The starting design was a nanobody (VHH) directed against the bacterial CRISPR-associated endoribonuclease Cas6, and it met its target through all three CDR loops and part of the framework. Nothing was measured in the laboratory: the structures and all effects on binding were computational predictions.

Target sequence: MRLYFTLSPNTEPVSFDYQHRLTGVFHKWLKENSLHDRISLYSLSWLDGGFARNGSLHFPNGAKWFVSFYEEQYAERLVNGALFQPEMFGGMRVLQIEQKKTPDFGTKYKFKVASPVFIKGKRPEDGTPPHHYLFNEPESDALLTATLRHKMDEANLADQHKTVKVAFDREFQSPKTKKVNIEKFKDGARLFIEHKASVCPVIVEGTPEAVRFAWNVGIGNGTGSCFGSLKENTENA

Starting nanobody: QLQLVESGGGLVQAGGSMRLSCAASRNIIDEVIGWHRQAPGKQRELVAKIDGGSTTYADSVKGRFTISRDNTKNTVYLQMNSLKVEDTAVYYCAAALDGYYYDYWGQGTQVTVSS

Folding the sequences together gives this model.
């Protein structure tokens, strides 16, 4: 299931590193404390409709934002939360909410991404930061596939759906690397942690339910921190 | 390095038509391209966007303006019909090379709609 939000124009400059505020708004509206320590069965997009000027983002015509989730009971809570507290940040507020059923994508679909795809490797035993795998690395497709199958385990999906495969579109001519600083709270301190992620279409192949599941939960790591959310690709239509 | 060059602006009477062109220095088939405009004393606004086969329009121009792309010429067009005095602005072609936010801009072309 997906909720689409129409947002008012910003009245204050918006930082490029705003994405942690979207995560904060989602948790504020949902009022669910147990999600912080679990793999996310939801995905958040970036804000759509802005442009960069003088070191900040501007949304003079407002913005579009969506939240996708597997747990359908979240819909009423998120809608009620957004209606009760429509203020977000930068002076933006929710003007309209549209709820959409998950579309049927068949057994193989090439998605565009509405937030960059993040793939975090295992922390090395020497304690150095984990490697962030990108679209052009050979390990990436297997890691995306493994993460989606792990989300299916958390959701208790039938084993027949765990044959799903996820891959970057290797024929895409303009893949990008994006650096995003995400606020984390560690040891009583507020930190911004750099994340390297890929802007590249992804192909999901499996049962129709597995492809719909990918749409709802997103792909890769950190989908609750505004990574790996999916949108339709009109070139398939 | 991407370069964007707008052309086709000028003076036109209300109710008239005009086509703007944005010539790119390289293949832009997979890029997000938008036409923006800025009227005197106003903030710059997105008018039309093309992203693959998908197009999006501001409400103020929907049904009057059409964005299109010719990939063989590396060119994006804005066909503007039923022009109004309120459409008077500098029109900018822009690319969102990160896929999300426009950060490469042309120099702009003036469109003036007289009553």
């Amino acid at each position: 299931m997906r909720l689409y939000f129409t947002l008012s124009p910003n009245t204050e400059p918006v930082s490029f590193d705003y994405q942690h505020r979207l995560t904060g708004v989602f948790h504020k509206w949902l009022k669910e404390n147990s999600l912080h320590d679990r793999i996310s069965l939801y995905s958040l997009s970036w804000l759509d409709g802005g442009f960069a000027r003088n070191g900040s983002l501007h949304f003079p015509n407002g913005a579009k934002w969506f939240v996708s989730f597997y747990e359908e009971q979240y819909a009423e809570r998120l809608v009620n939360g957004a209606l009760f507290q429509p203020e977000m940040f930068g002076g933006m507020r929710v003007l309209q909410i549209e709820q959409k059923k998950t579309p049927d994508f068949g057994t193989k679909y090439k998605f565009k991404v509405a937030s960059p795809v993040f793939i975090k490797g295992k922390r090395p035993e020497d304690g150095t930061p984990p490697h962030h795998y990108l679209f052009n690395e050979p390990e990436s497709d297997a890691l995306l596939t493994a993460t989606l199958r792990h989300k299916m385990d958390e959701a208790n999906l039938a084993d027949q759906h765990k044959t799903v495969k996820v891959a970057f579109d290797r024929e895409f001519q303009s893949p990008k690397t994006k650096k995003v600083n995400i606020e984390k709270f560690k040891d009583g301190a507020r930190l911004f942690i750099e994340h390297k992620a890929s802007v590249c279409p992804v192909i999901v192949e499996g049962t129709p339910e597995a492809v719909r599941f990918a749409w709802n939960v997103g792909i890769g790591n950190g989908t609750g921190s505004c990574f790996g959310s999916l949108k339709e690709n009109t070139e398939n239509a | 390095q991407l370069q964007l060059v707008e052309s086709g602006g000028g003076l036109v009477q209300a109710g008239g038509s005009m086509r703007l062109s944005c010539a790119a220095s390289r293949n832009i088939i997979d890029e997000v391209i938008g036409w923006h405009r800025q009227a005197p004393g106003k903030q710059r606004e997105l008018v039309a966007k093309i992203d693959g086969g998908s197009t999006t329009y501001a409400d103020s121009v929907k049904g009057r303006f059409t964005i299109s792309r010719d990939n063989t010429k590396n060119t994006v067009y804005l066909q503007m019909n039923s022009l109004k005095v309120e459409d008077t602005a500098v029109y900018y072609c822009a690319a969102a090379l990160d896929g999300y936010y426009y950060d490469y801009w042309g120099q702009g072309t003036q469109v003036t709609v007289s009553s």

Residues were numbered sequentially along each chain, not by an antibody scheme. In the nanobody's CDR3, Y100 lay against target W46, A114, S115, P116 and V199, Y101 sat among target Y18, W46, L57 and F59, and Y102 rested on target F51, as did framework W105. Binder D30, in CDR1, contacted target F172 and Q173. Salt bridges joined binder E31, K49 and D98 to target K176, D48 and K178, respectively, and binder D51 to target K112 and K231. Each trial introduced mutations into the best nanobody so far, called the parent.

## Trial 1: Y100F and Y101E

With Y100F and Y101E in CDR3, the nanobody was expected to be a much weaker binder. Both tyrosines had occupied largely nonpolar surfaces, and the variant could not be placed reliably. Putting a charged glutamate in such surroundings was a plausible cause, although this trial did not separate the mutations.

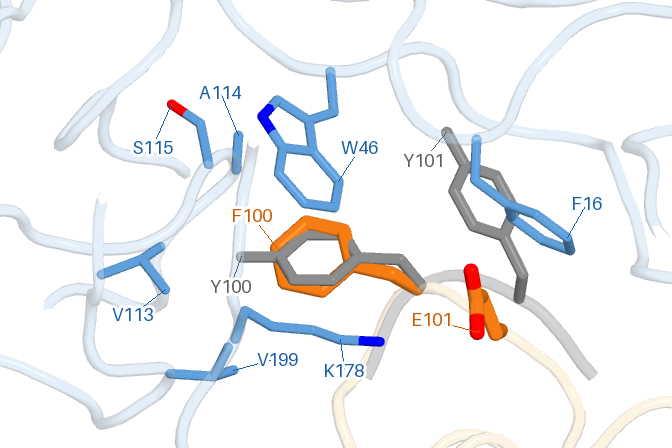
Y100F and Y101E near target W46, A114 and V199, with old side chains gray, new ones orange and target residues blue. Dashes in these pictures mark polar contacts in a single prediction; the text goes by what most predictions agree on, which may be fewer bonds.

## Trial 2: D30W and D98W

Combining D30W in CDR1 with D98W in CDR3 weakened predicted binding. Binder D30 had hydrogen-bonded to the backbone of target Q173, and D98 had paired with target K178. Tryptophan cannot stand in for a carboxylate, but no dependable binding geometry emerged to show which change mattered.

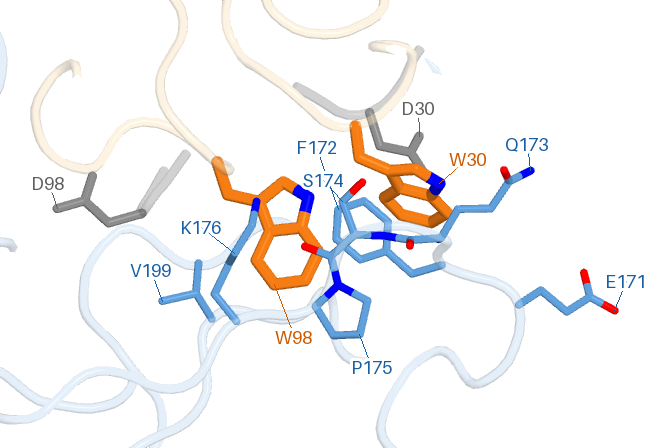
D30W and D98W, overlaid on the parent's pose, beside target F172, Q173 and K176.

## Trial 3: D30Y

D30Y alone was expected to give a far weaker binder. The variant's position on the target was uncertain, so it could only be inferred that a bulky ring fitted poorly where aspartate had met target F172 and Q173.

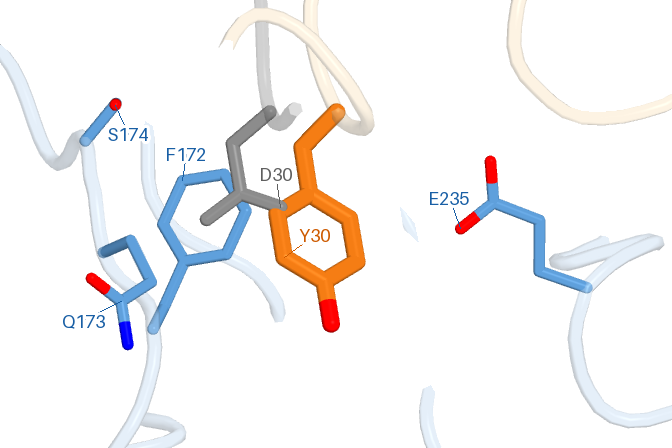
D30Y with target F172, Q173, S174 and E235.

## Trial 4: E31D and Y100F

The variant carrying E31D in CDR1 and Y100F in CDR3 was expected to be a stronger binder and became the parent. The shorter D31 gave up a hydrogen bond to target S174 and a salt bridge to K176, only grazing both. F100 retained all the tyrosine's packing, suggesting that this mostly nonpolar patch had no need of a hydroxyl. The contacts did not explain the gain, and neither mutation could be credited alone.

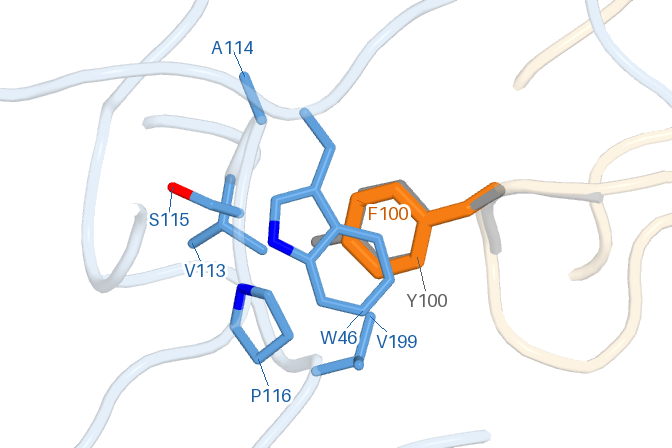
Y100F among target W46, A114, S115, P116 and V199.

## Trial 5: I29R

I29R, in CDR1, strengthened predicted binding and was carried forward. Isoleucine had scarcely reached target Q173, whereas arginine lay against it. A long, flexible side chain with a polar tip probably suited this loop better than a short, branched hydrocarbon.

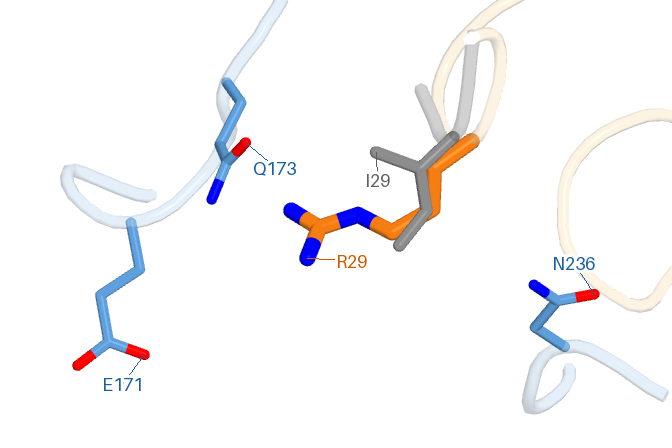
I29R beside target E171, Q173 and N236.

## Trial 6: F100L

A much weaker binder was expected from F100L in CDR3. Phenylalanine had covered the target patch formed by W46, A114 to P116 and V199, but the leucine variant had no well-defined placement. Hydrophobicity alone seemed insufficient here, since leucine lacks the broad, flat ring shared by tyrosine and phenylalanine.

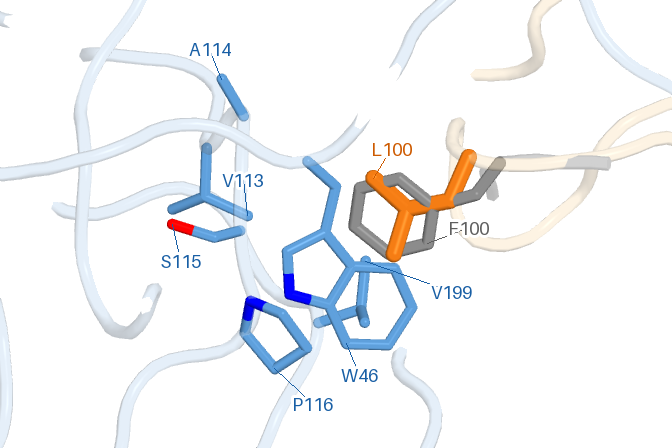
F100L with target W46, A114, P116 and V199.

## Trial 7: S54E

The CDR2 mutation S54E left predicted binding about the same, and the parent was retained. Serine had made a backbone hydrogen bond with target T234, while glutamate only brushed T234 and K112. The bond apparently mattered little, and the added charge formed no salt bridge.

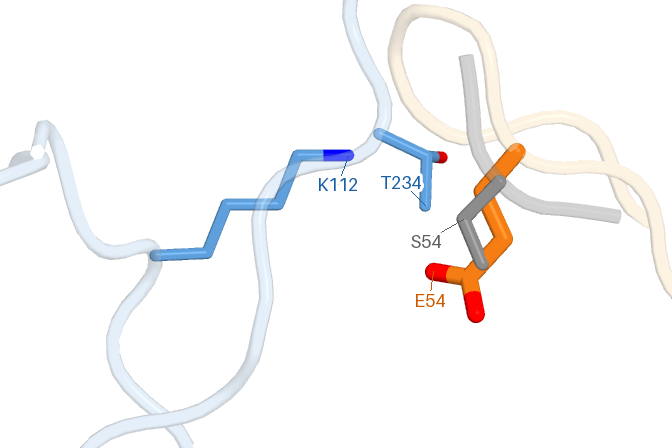
S54E near target K112 and T234.

## Trial 8: K49R

K49R, also in CDR2, was expected to make the nanobody a weaker binder. Arginine preserved the salt bridge with target D48 but brought its positive charge close to target K231. Repulsion there may have made this normally conservative exchange costly.

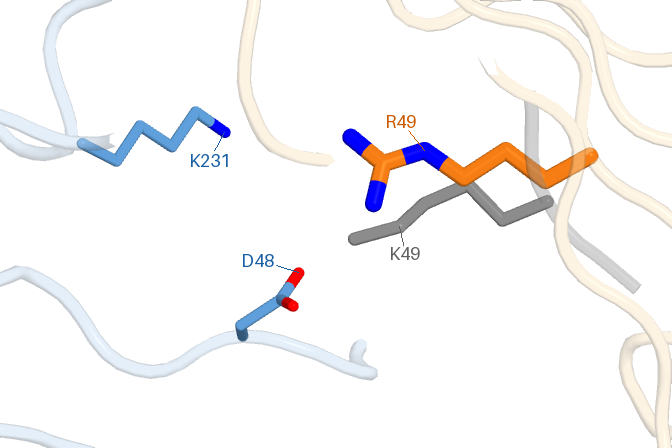
K49R with target D48 and K231.

## Trial 9: D98W

Predicted binding fell when D98W was introduced by itself. The salt bridge to target K178 gave way to packing along K176, T177 and K178. Binder Y101 gained contact with target F16 and A52 but lost its hydrogen bond to Y18, and binder D30 and D51 each lost a hydrogen bond too. The extra surface apparently did not repay those polar losses.

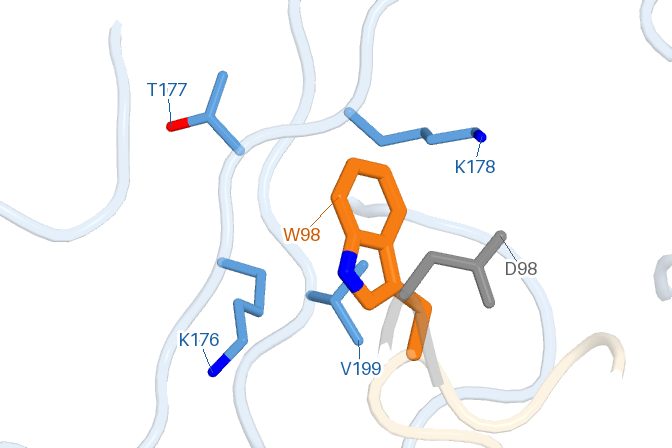
D98W alongside target K176, T177, K178 and V199.

## Trial 10: Y101F

The Y101F variant was expected to be a far weaker binder. Tyrosine had hydrogen-bonded to target Y18 and the backbone of L47 while packing against both, along with W46, G50, L57 and F59. Phenylalanine made neither bond and contacted only F16, A52 and L57. The hydroxyl probably held the ring in its site, a role not seen at neighbouring position 100.

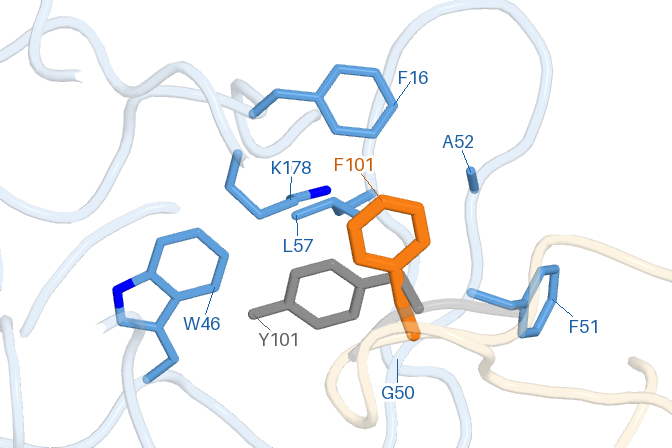
Y101F among target F16, W46, A52 and L57.

## Trial 11: R29D

Reversing a CDR1 charge with R29D gave a weaker predicted binder. Arginine's packing against target Q173 disappeared, and aspartate found no consistent partner. As with the original isoleucine, limited reach was a likely explanation, though charge may also have contributed.

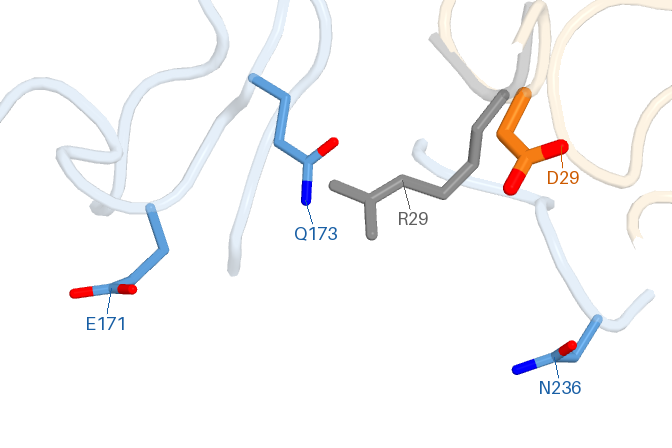
R29D near target E171, Q173 and N236.

## Trial 12: G52I and L97Q

Together, G52I in CDR2 and L97Q in CDR3 were expected to weaken binding. Where glycine had hardly met target K112, I52 made a backbone hydrogen bond with it and rested against E235. Q97 contacted target K176 but lacked the backbone hydrogen bond of L97. Binder Y101 gained contacts, including a hydrogen bond to target K178, while binder D30, D51 and S54 each lost a hydrogen bond. The losses may have outweighed the gains, but the two mutations' effects could not be separated.

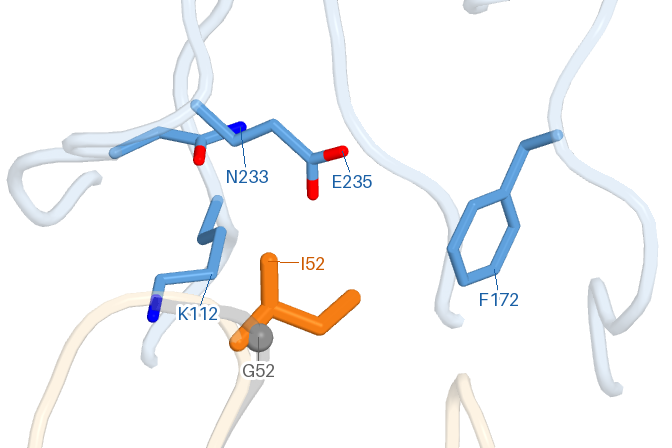
G52I with target K112, F172, N233 and E235.

## Trial 13: D51A

D51A, in CDR2, caused a large drop in predicted binding. Aspartate had formed salt bridges with target K112 and K231 and a backbone hydrogen bond with K112, whereas alanine kept only a glancing contact with K112. Binder S54 also lost its bond to target T234, although binder R29 gained one to target Q173. The two lysines appeared to need an acidic partner.

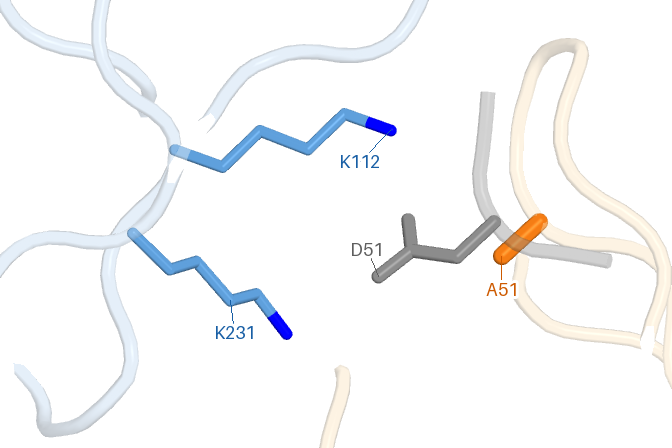
D51A beside target K112 and K231.

## Trial 14: D30L

With D30L in CDR1, a much weaker binder was expected. Leucine still lay against target F172 but lost the hydrogen bond to the Q173 backbone. Binder R29 gained a salt bridge to target E235, yet binder D51 lost its backbone bond to target K112, and binder Y101 lost its packing with target Y18 and its bond to L47. Taken with the tyrosine and tryptophan variants, this suggested that a small polar residue here helped align the wider interface.

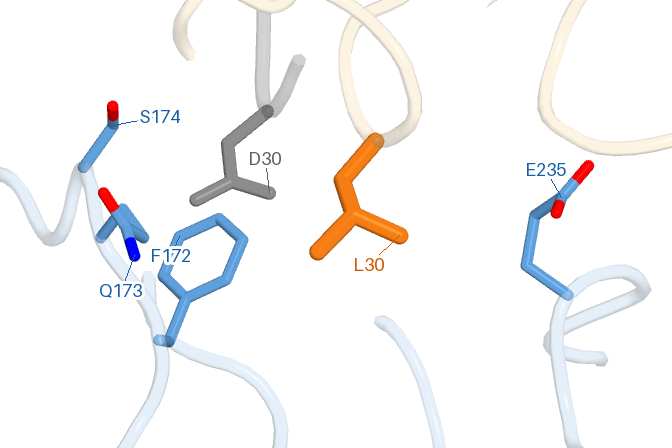
D30L near target F172, Q173, S174 and E235.

## Trial 15: Y102F

Y102F, in CDR3, was expected to yield a stronger binder and was kept. Like tyrosine, phenylalanine rested on target F51 and shared a main-chain hydrogen bond with A52. These unchanged contacts did not account for the improvement, although shedding an unpaired hydroxyl may have made the ring easier to bury.

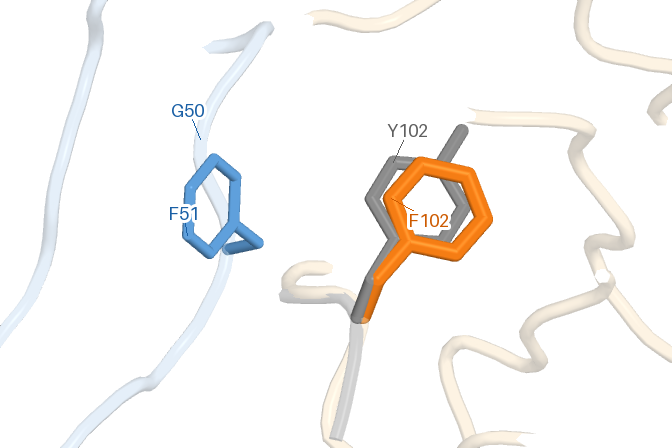
Y102F beside target G50 and F51.

## The design and its interface

The best design overall carried I29R, E31D, Y100F and Y102F. It was expected to be a much stronger binder than the starting nanobody, and its interface was modelled with confidence.

Final nanobody: QLQLVESGGGLVQAGGSMRLSCAASRNIRDDVIGWHRQAPGKQRELVAKIDGGSTTYADSVKGRFTISRDNTKNTVYLQMNSLKVEDTAVYYCAAALDGFYFDYWGQGTQVTVSS

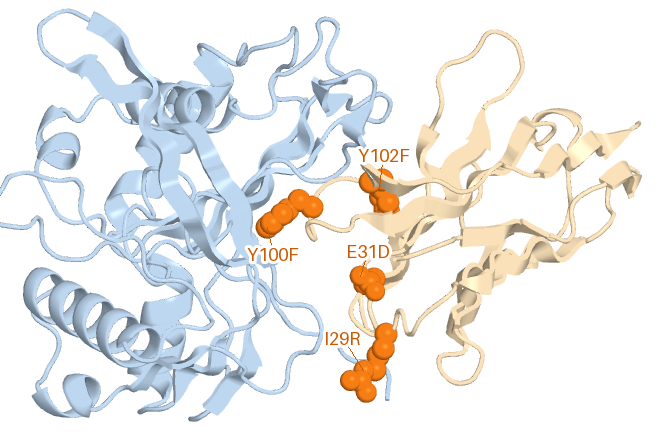
The whole final complex, with the target pale blue, the binder pale orange and side chains that differ from the start shown as orange spheres.

Against Cas6, the predictions favored three adjacent aromatic residues in CDR3, each with its own requirements. Position 100 called for a ring over target W46, P116 and V199, where phenylalanine served and leucine did not. Position 101 needed tyrosine, which combined packing with hydrogen bonds to target Y18 and L47. Position 102 did better with phenylalanine, sharing target F51 with framework W105.

Around this core, the predictions favored aspartate at binder position 30 for the target Q173 backbone, at 51 for target K112 and K231, and at 98 for target K178. They preferred lysine at 49 opposite target D48, and the long arginine at 29 against target Q173. The changes to avoid were replacing those aspartates with nonpolar or aromatic residues, bringing positive charge close to target K231, and removing either the ring at 100 or the hydroxyl at 101.